# Comparing substitutions in a minibinder against Brevibacillus SecC

Target, the zinc chelation protein SecC from Brevibacillus (possibly a single domain of it): MDIGRNSLCPCGSGKKYKKCCLPKDEQREFLHSSSTGTNQVLHKYIDLDLTWDNENYITTAHNIVKNMQADYKPDTIAAAINLWHKYAHATHPVIRKAGIIEASIEYSIATIMDIPITQAALASKYNVSAGTISKRVQDMLDNDWFTEQTTS

Starting minibinder, 63 residues: QSDEEMLEAFLRKILRVKSKRLRMRLMKSYLEMKANVVLDNYLKARRGQKRRRRARYAAAIAQ

This is the structural model for those sequences.
Amino acid sequence: MDIGRNSLCPCGSGKKYKKCCLPKDEQREFLHSSSTGTNQVLHKYIDLDLTWDNENYITTAHNIVKNMQADYKPDTIAAAINLWHKYAHATHPVIRKAGIIEASIEYSIATIMDIPITQAALASKYNVSAGTISKRVQDMLDNDWFTEQTTS
Amino acid sequence: QSDEEMLEAFLRKILRVKSKRLRMRLMKSYLEMKANVVLDNYLKARRGQKRRRRARYAAAIAQ
Repeated sequence: MDIGRNSLCPCGSGKKYKKCCLPKDEQREFLHSSSTGTNQVLHKYIDLDLTWDNENYITTAHNIVKNMQADYKPDTIAAAINLWHKYAHATHPVIRKAGIIEASIEYSIATIMDIPITQAALASKYNVSAGTISKRVQDMLDNDWFTEQTTS
Repeated sequence: QSDEEMLEAFLRKILRVKSKRLRMRLMKSYLEMKANVVLDNYLKARRGQKRRRRARYAAAIAQ
């Protein structure tokens, strides 16, 4: 379904669509129609735009994308990456077992975004205990960890 | 200066909110806005600066 390229732009600018919004809309449609391209954006974001204190945090961020890409929209996955980055920068967690952070981030974002999921399902998906997820999720959602950066 | 700096200032205000329920709702807004900035910046980087395109659209009225 195409807006005529020479018709007036639906944004109300008074310009023809092809000279106003068409290039941006085509780029957005391309990205939405290609999950591979969107995942590449998030992997590039992790590597190029974010600064990490520890390579293990970088690895965990890439795992978050890989583990969530089949079930979540790209903006939800981007939110998960940003939560992990802020949490890691504020608390400097020790990662003792693969999967704990990934499961906890997925549950925390799902909770924030009102997406139904259970800790039991994530415990199974990541091979970690639901109790470990519950403790880490409570810490992530408490928000007190943000204040460590403003103690001056 | 940047969208990221303004979002960080918003986050700091969120942390001062006493109601835990309200803080969680505002955290959702923060995370959603941050995600949109991230994805929009990728589009900007691939197709040039968003500011330059807005200036070009404004200047192209005579077309």

The site is largely helical. In the starting design, binder helix 2 runs from the target's hydrophobic I112, M113, L141 and F146, across A78 and A79, to V41 and Y45. Binder helix 1 also reaches target F146 and K86. All structures and changes in binding here are computed, and none has been measured. Each variant is built on the current lead, initially the starting design.

## Q49R

Q49R ranks about level with the start and is not kept. Neither glutamine nor arginine at this helix 3 position holds a contact with the target, so the added charge appears to have no partner.

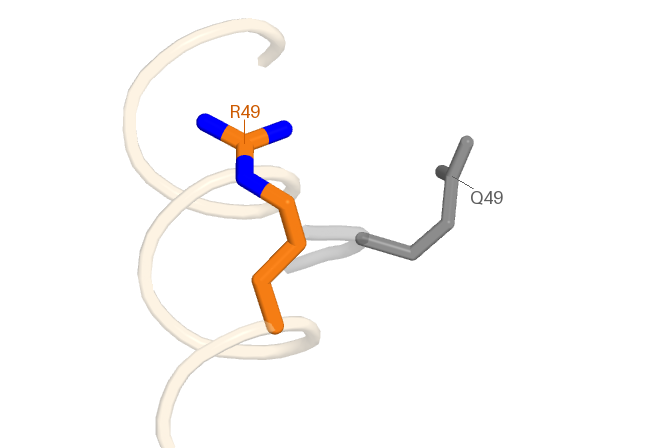
Q49R, with the old side chain in gray and the new in orange; target residues, blue in close-ups, are too distant to be drawn here. Each close-up shows one of several predicted models, with close polar atoms joined by dashes; some don't hold up in repeat predictions, and the text doesn't count them.

## A35T

A35T is predicted to diminish binding sharply and is dropped. Binder A35, in helix 2, nestles against target D75, A78 and A79, whereas the threonine variant cannot be placed reliably on the target. A branched side chain probably needs more room than these closely meeting helices allow.

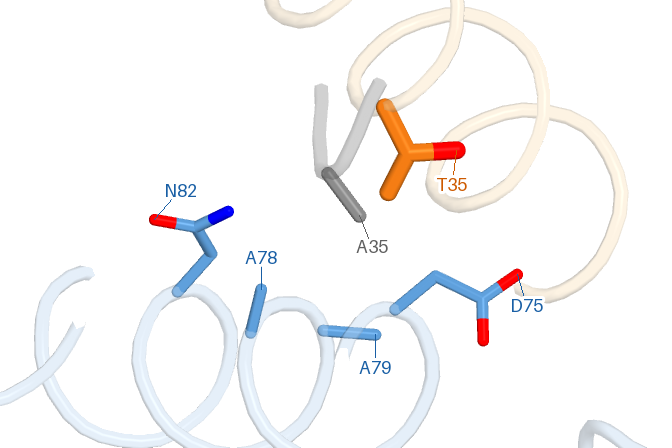
A35T laid onto the earlier pose, with target D75, A78, A79 and N82.

## D40T

D40T ranks far worse, so the aspartate stays. Binder D40 has no consistent target partner in the starting design, yet replacing it leaves the binding mode uncertain. The contacts do not explain this. Lost attraction to nearby target K24 and R28 is one possibility, and threonine's poorer fit within helix 2 is another.

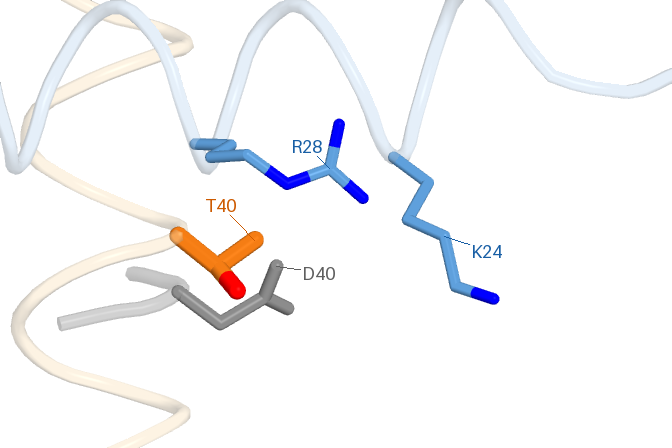
D40T with target K24 and R28.

## R47I

Predicted binding is essentially unchanged by R47I, which is set aside. This helix 3 position makes no lasting contact with either side chain, which may be why trading a charge for a hydrophobic group matters so little.

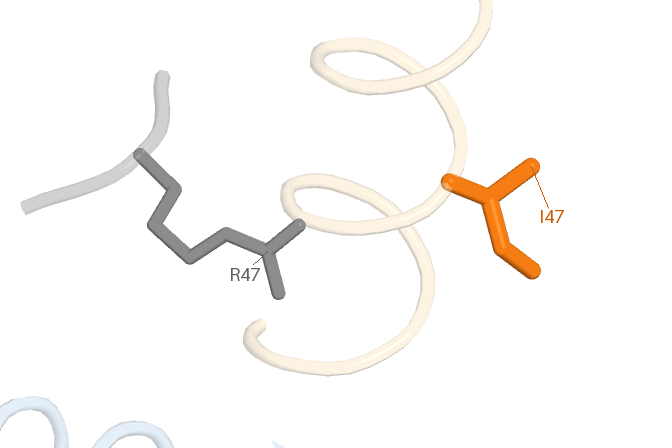
R47I, with no target residue near enough to show.

## L15K

L15K is predicted to boost binding greatly and becomes the current lead. The helix 1 leucine rests against target F146, while the lysine only grazes F146 and T147.

The binder also shifts. Its E8 loses a salt bridge to target K86, its L11 now meets K86, and its K20 gains a backbone hydrogen bond to target N143 and a salt bridge to D144. The benefit plausibly comes from this repositioning, since the lysine itself touches so little.

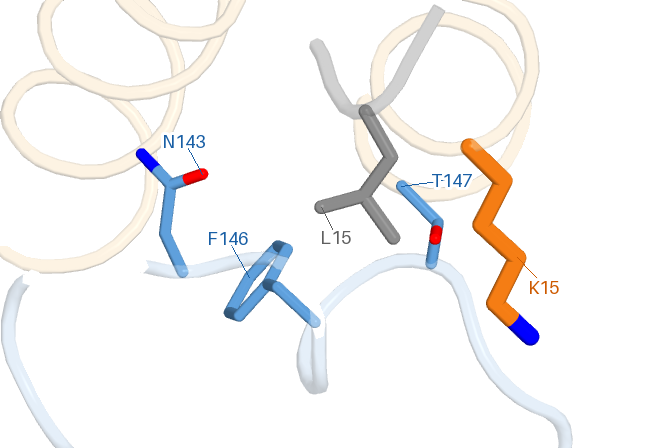
L15K with target N143, F146 and T147.

## R23K/E32K

This helix 2 pair ranks about the same as the current lead and is not carried forward. Binder R23 hydrogen-bonds to target N143, lies against N143 and T147, and pairs with D144. Lysine retains only the packing against N143. At binder position 32, either charge sits against target M113, probably through the side chain's hydrocarbon stem.

Elsewhere, binder I14 gains target T147 and binder M24 loses target N143. The arginine's polar network seems less important than it looks, though the two substitutions could offset each other.

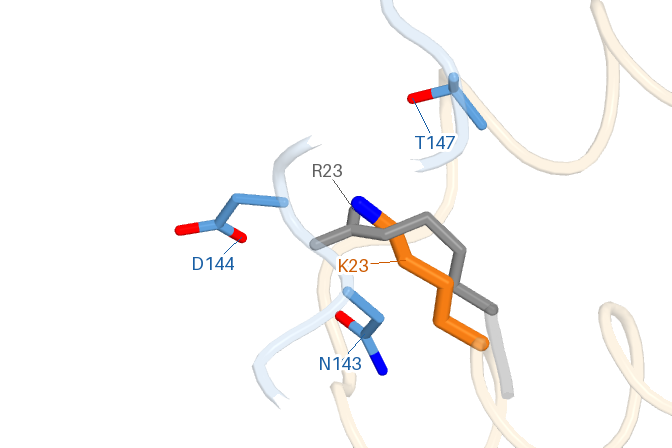
R23K with target N143, D144 and T147.

## K44G/Q49R

K44G/Q49R ranks better, and both substitutions join the current lead. Neither loop position 44 nor helix 3 position 49 engages the target consistently, before or after. Binder I14 picks up target T147, while binder L11 leaves target K86.

These small changes do not clearly explain the gain. Glycine may let the loop turn more easily, and Q49R alone was neutral on the starting design, but K44G is never tested separately.

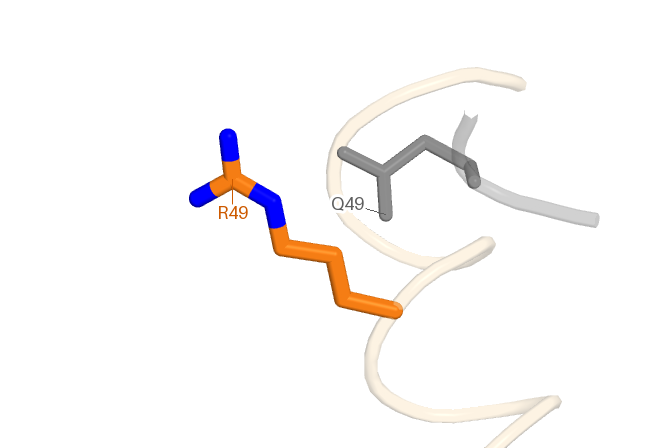
Q49R from the K44G/Q49R variant, with no target residue within drawing range.

## V38R

With V38R, predicted binding falls steeply, so valine is retained. Both side chains reach from helix 2 to target Y45, and binder L39 even gains contact with target A78. No lost contact accounts for the result. A likely cost is confining a long, charged side chain in a spot suited to a hydrophobic one.

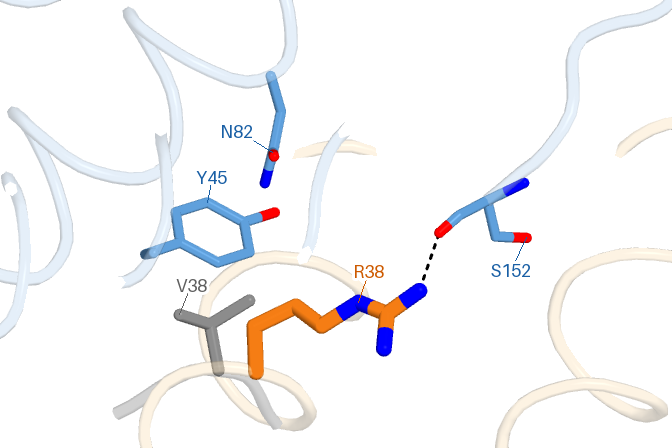
V38R with target Y45, N82 and S152.

## K28I

K28I ranks far worse and is discarded. Binder K28 does two jobs on helix 2: its hydrocarbon stem lies along target I112 and M113, and its amine forms a salt bridge with target D114. With isoleucine, no dependable bound arrangement emerges. Hydrophobicity alone seems insufficient where lysine offers both reach and charge.

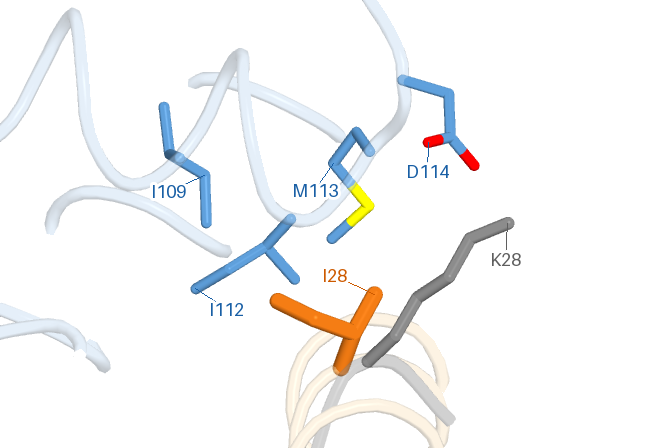
K28I laid onto the earlier pose, with target I109, I112, M113 and D114.

## M24R/K34Q

Together, M24R/K34Q are predicted to diminish binding, and neither is kept. Binder M24 fits against target I112, L141 and N143, and arginine exchanges that packing for a hydrogen bond to the L141 backbone. Farther along helix 2, Q34 preserves the lysine's contact with target N82. Binder L11 also regains target K86.

Losing methionine's nonpolar fit is the more obvious suspect, although this variant cannot separate the two effects.

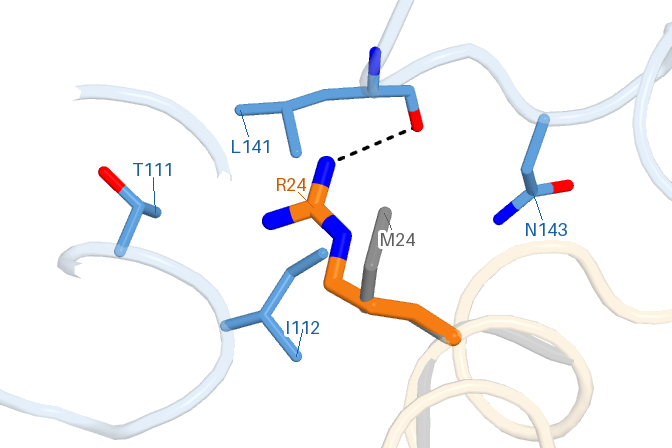
M24R with target T111, I112, L141 and N143.

## R46S

R46S is predicted to boost binding and enters the current lead. The arginine in this binder loop has no settled partner, but serine tucks against target C21 and K24 and hydrogen-bonds to D25. Binder D40 gains a salt bridge to target R28, binder L43 also meets R28, and binder Y30 reaches target K86.

In exchange, the binder gives up K20's salt bridge to target D144, R23's hydrogen bond to target N143 and L31's contact with target N82. A small, neutral residue may let the loop approach a surface whose K24 and R28 would repel arginine.

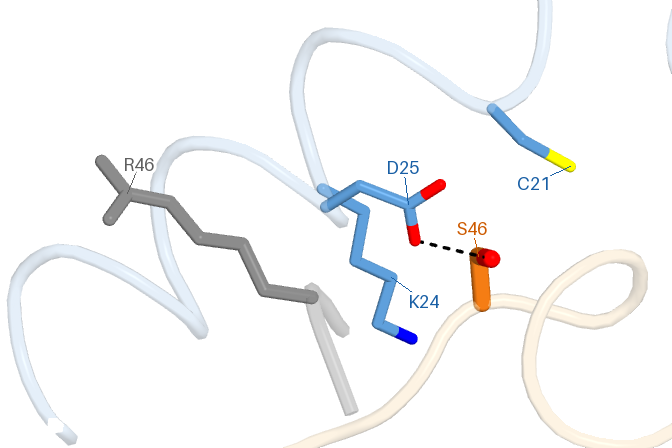
R46S with target C21, K24 and D25.

## R23K

On its own, R23K leaves the ranking much as it was, and the arginine stays. The salt bridge from binder R23 to target D144 gives way to a glancing contact with target N143. That bridge apparently contributes little, as is common for charge pairs that compete with water.

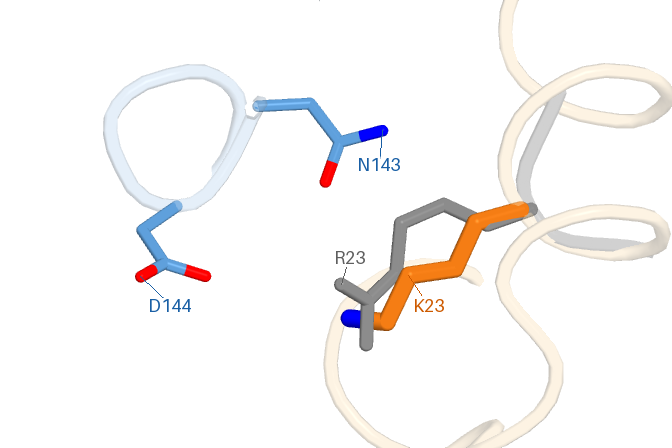
R23K with target N143 and D144.

## M27I/A35L

M27I/A35L ranks far worse and is dropped. In the current lead, binder M27 leans on target F146 and binder A35 fits against target D75, A78 and A79. With both helix 2 residues changed, the modelled complex is unreliable. Crowding at position 35 would agree with A35T, but M27I may also contribute.

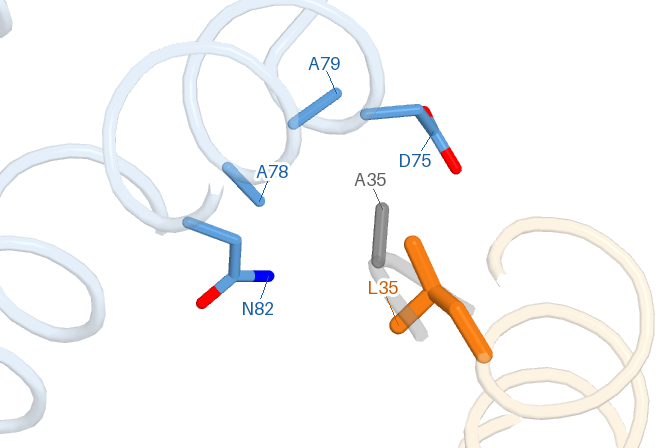
A35L laid onto the earlier pose, with target D75, A78, A79 and N82.

## K34G

K34G has no appreciable effect on predicted binding and is not adopted. The lysine lies against target N82, which glycine hardly reaches. This contact seems dispensable, and helix 2 appears to tolerate glycine here despite its usual cost to helix stability.

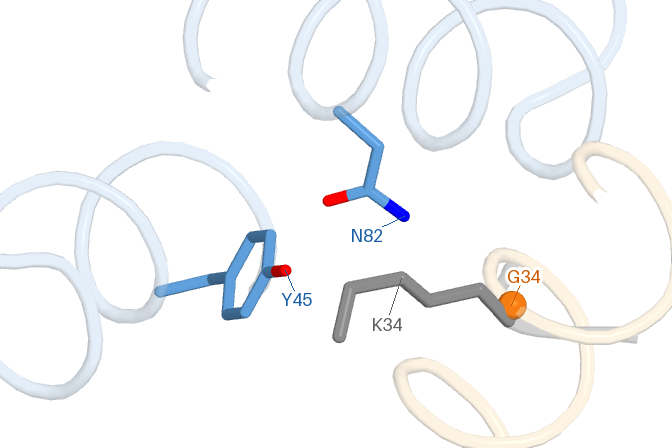
K34G with target Y45 and N82.

## R47E

The ranking holds steady with R47E, leaving the current lead unchanged. Binder R47 now skims target C11, S13 and C21, and glutamate likewise brushes C11 and C21. Taken with R47I, this suggests a peripheral position that is indifferent to charge.

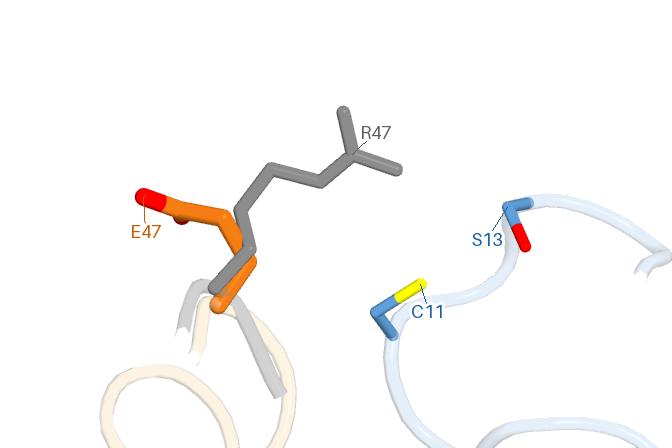
R47E with target C11 and S13.

## V38L

V38L ranks on a par with the current lead and is not taken up. Leucine keeps the valine's contact with target Y45 and extends to A78, while binder R23 recovers a hydrogen bond to target N143. A somewhat larger side chain evidently fits, so the V38R penalty probably reflects charge or still greater length.

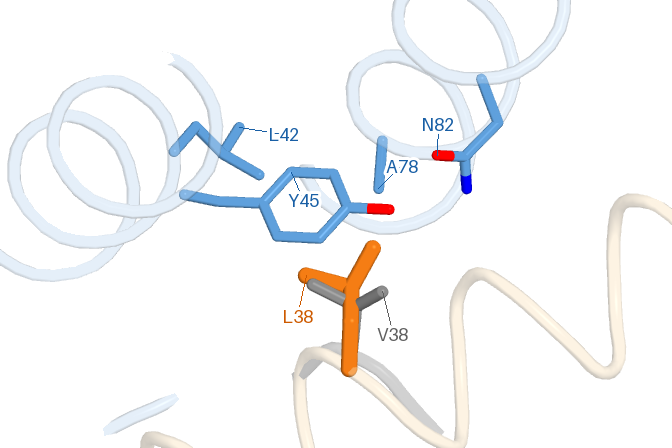
V38L with target L42, Y45, A78 and N82.

## Final design: L15K/K44G/R46S/Q49R

The best design overall has this sequence: QSDEEMLEAFLRKIKRVKSKRLRMRLMKSYLEMKANVVLDNYLGASRGRKRRRRARYAAAIAQ

It ranks far better than the start, and its interface is predicted with confidence. Helix 3 now takes part, with binder R51 hydrogen-bonding to the backbone of target C11 and binder R52 touching target I3 and P10 while pairing with D25. Binder R49 rests against target R28 despite their like charges.

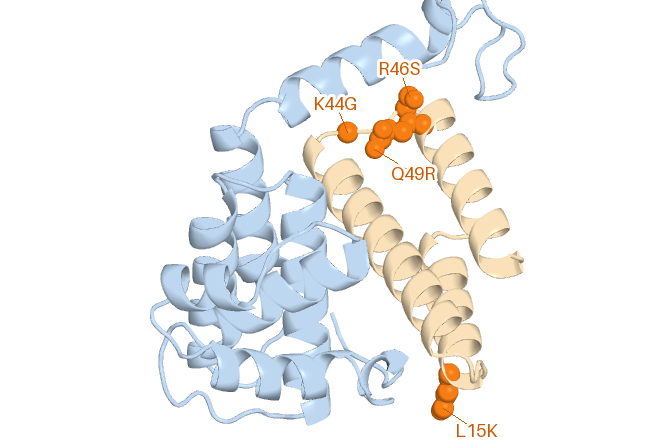
The final complex, with the target in pale blue, the binder in pale orange and side chains that differ from the start as orange spheres.

## What this target wants from a binder

The predictions favor an interface carried by helix 2, with nonpolar binder residues M24, M27 and L31 covering target I112 and F146, helped by L11 and I14 from helix 1. They prefer a long, positive side chain at binder position 28 to reach target D114, a small alanine at 35, and valine or leucine at 38 against target Y45. Aspartate is preferred to threonine at binder position 40, near target R28.

Toward the edges, the favored binder residues are lysine at 15, a small polar serine at 46, and G44 together with R49. Binder positions 23, 34 and 47 tolerate the single substitutions tried. The predictions argue against extra bulk at 35, arginine at 38, isoleucine at 28 and, less certainly, trading the methionine at 24 for a charged residue.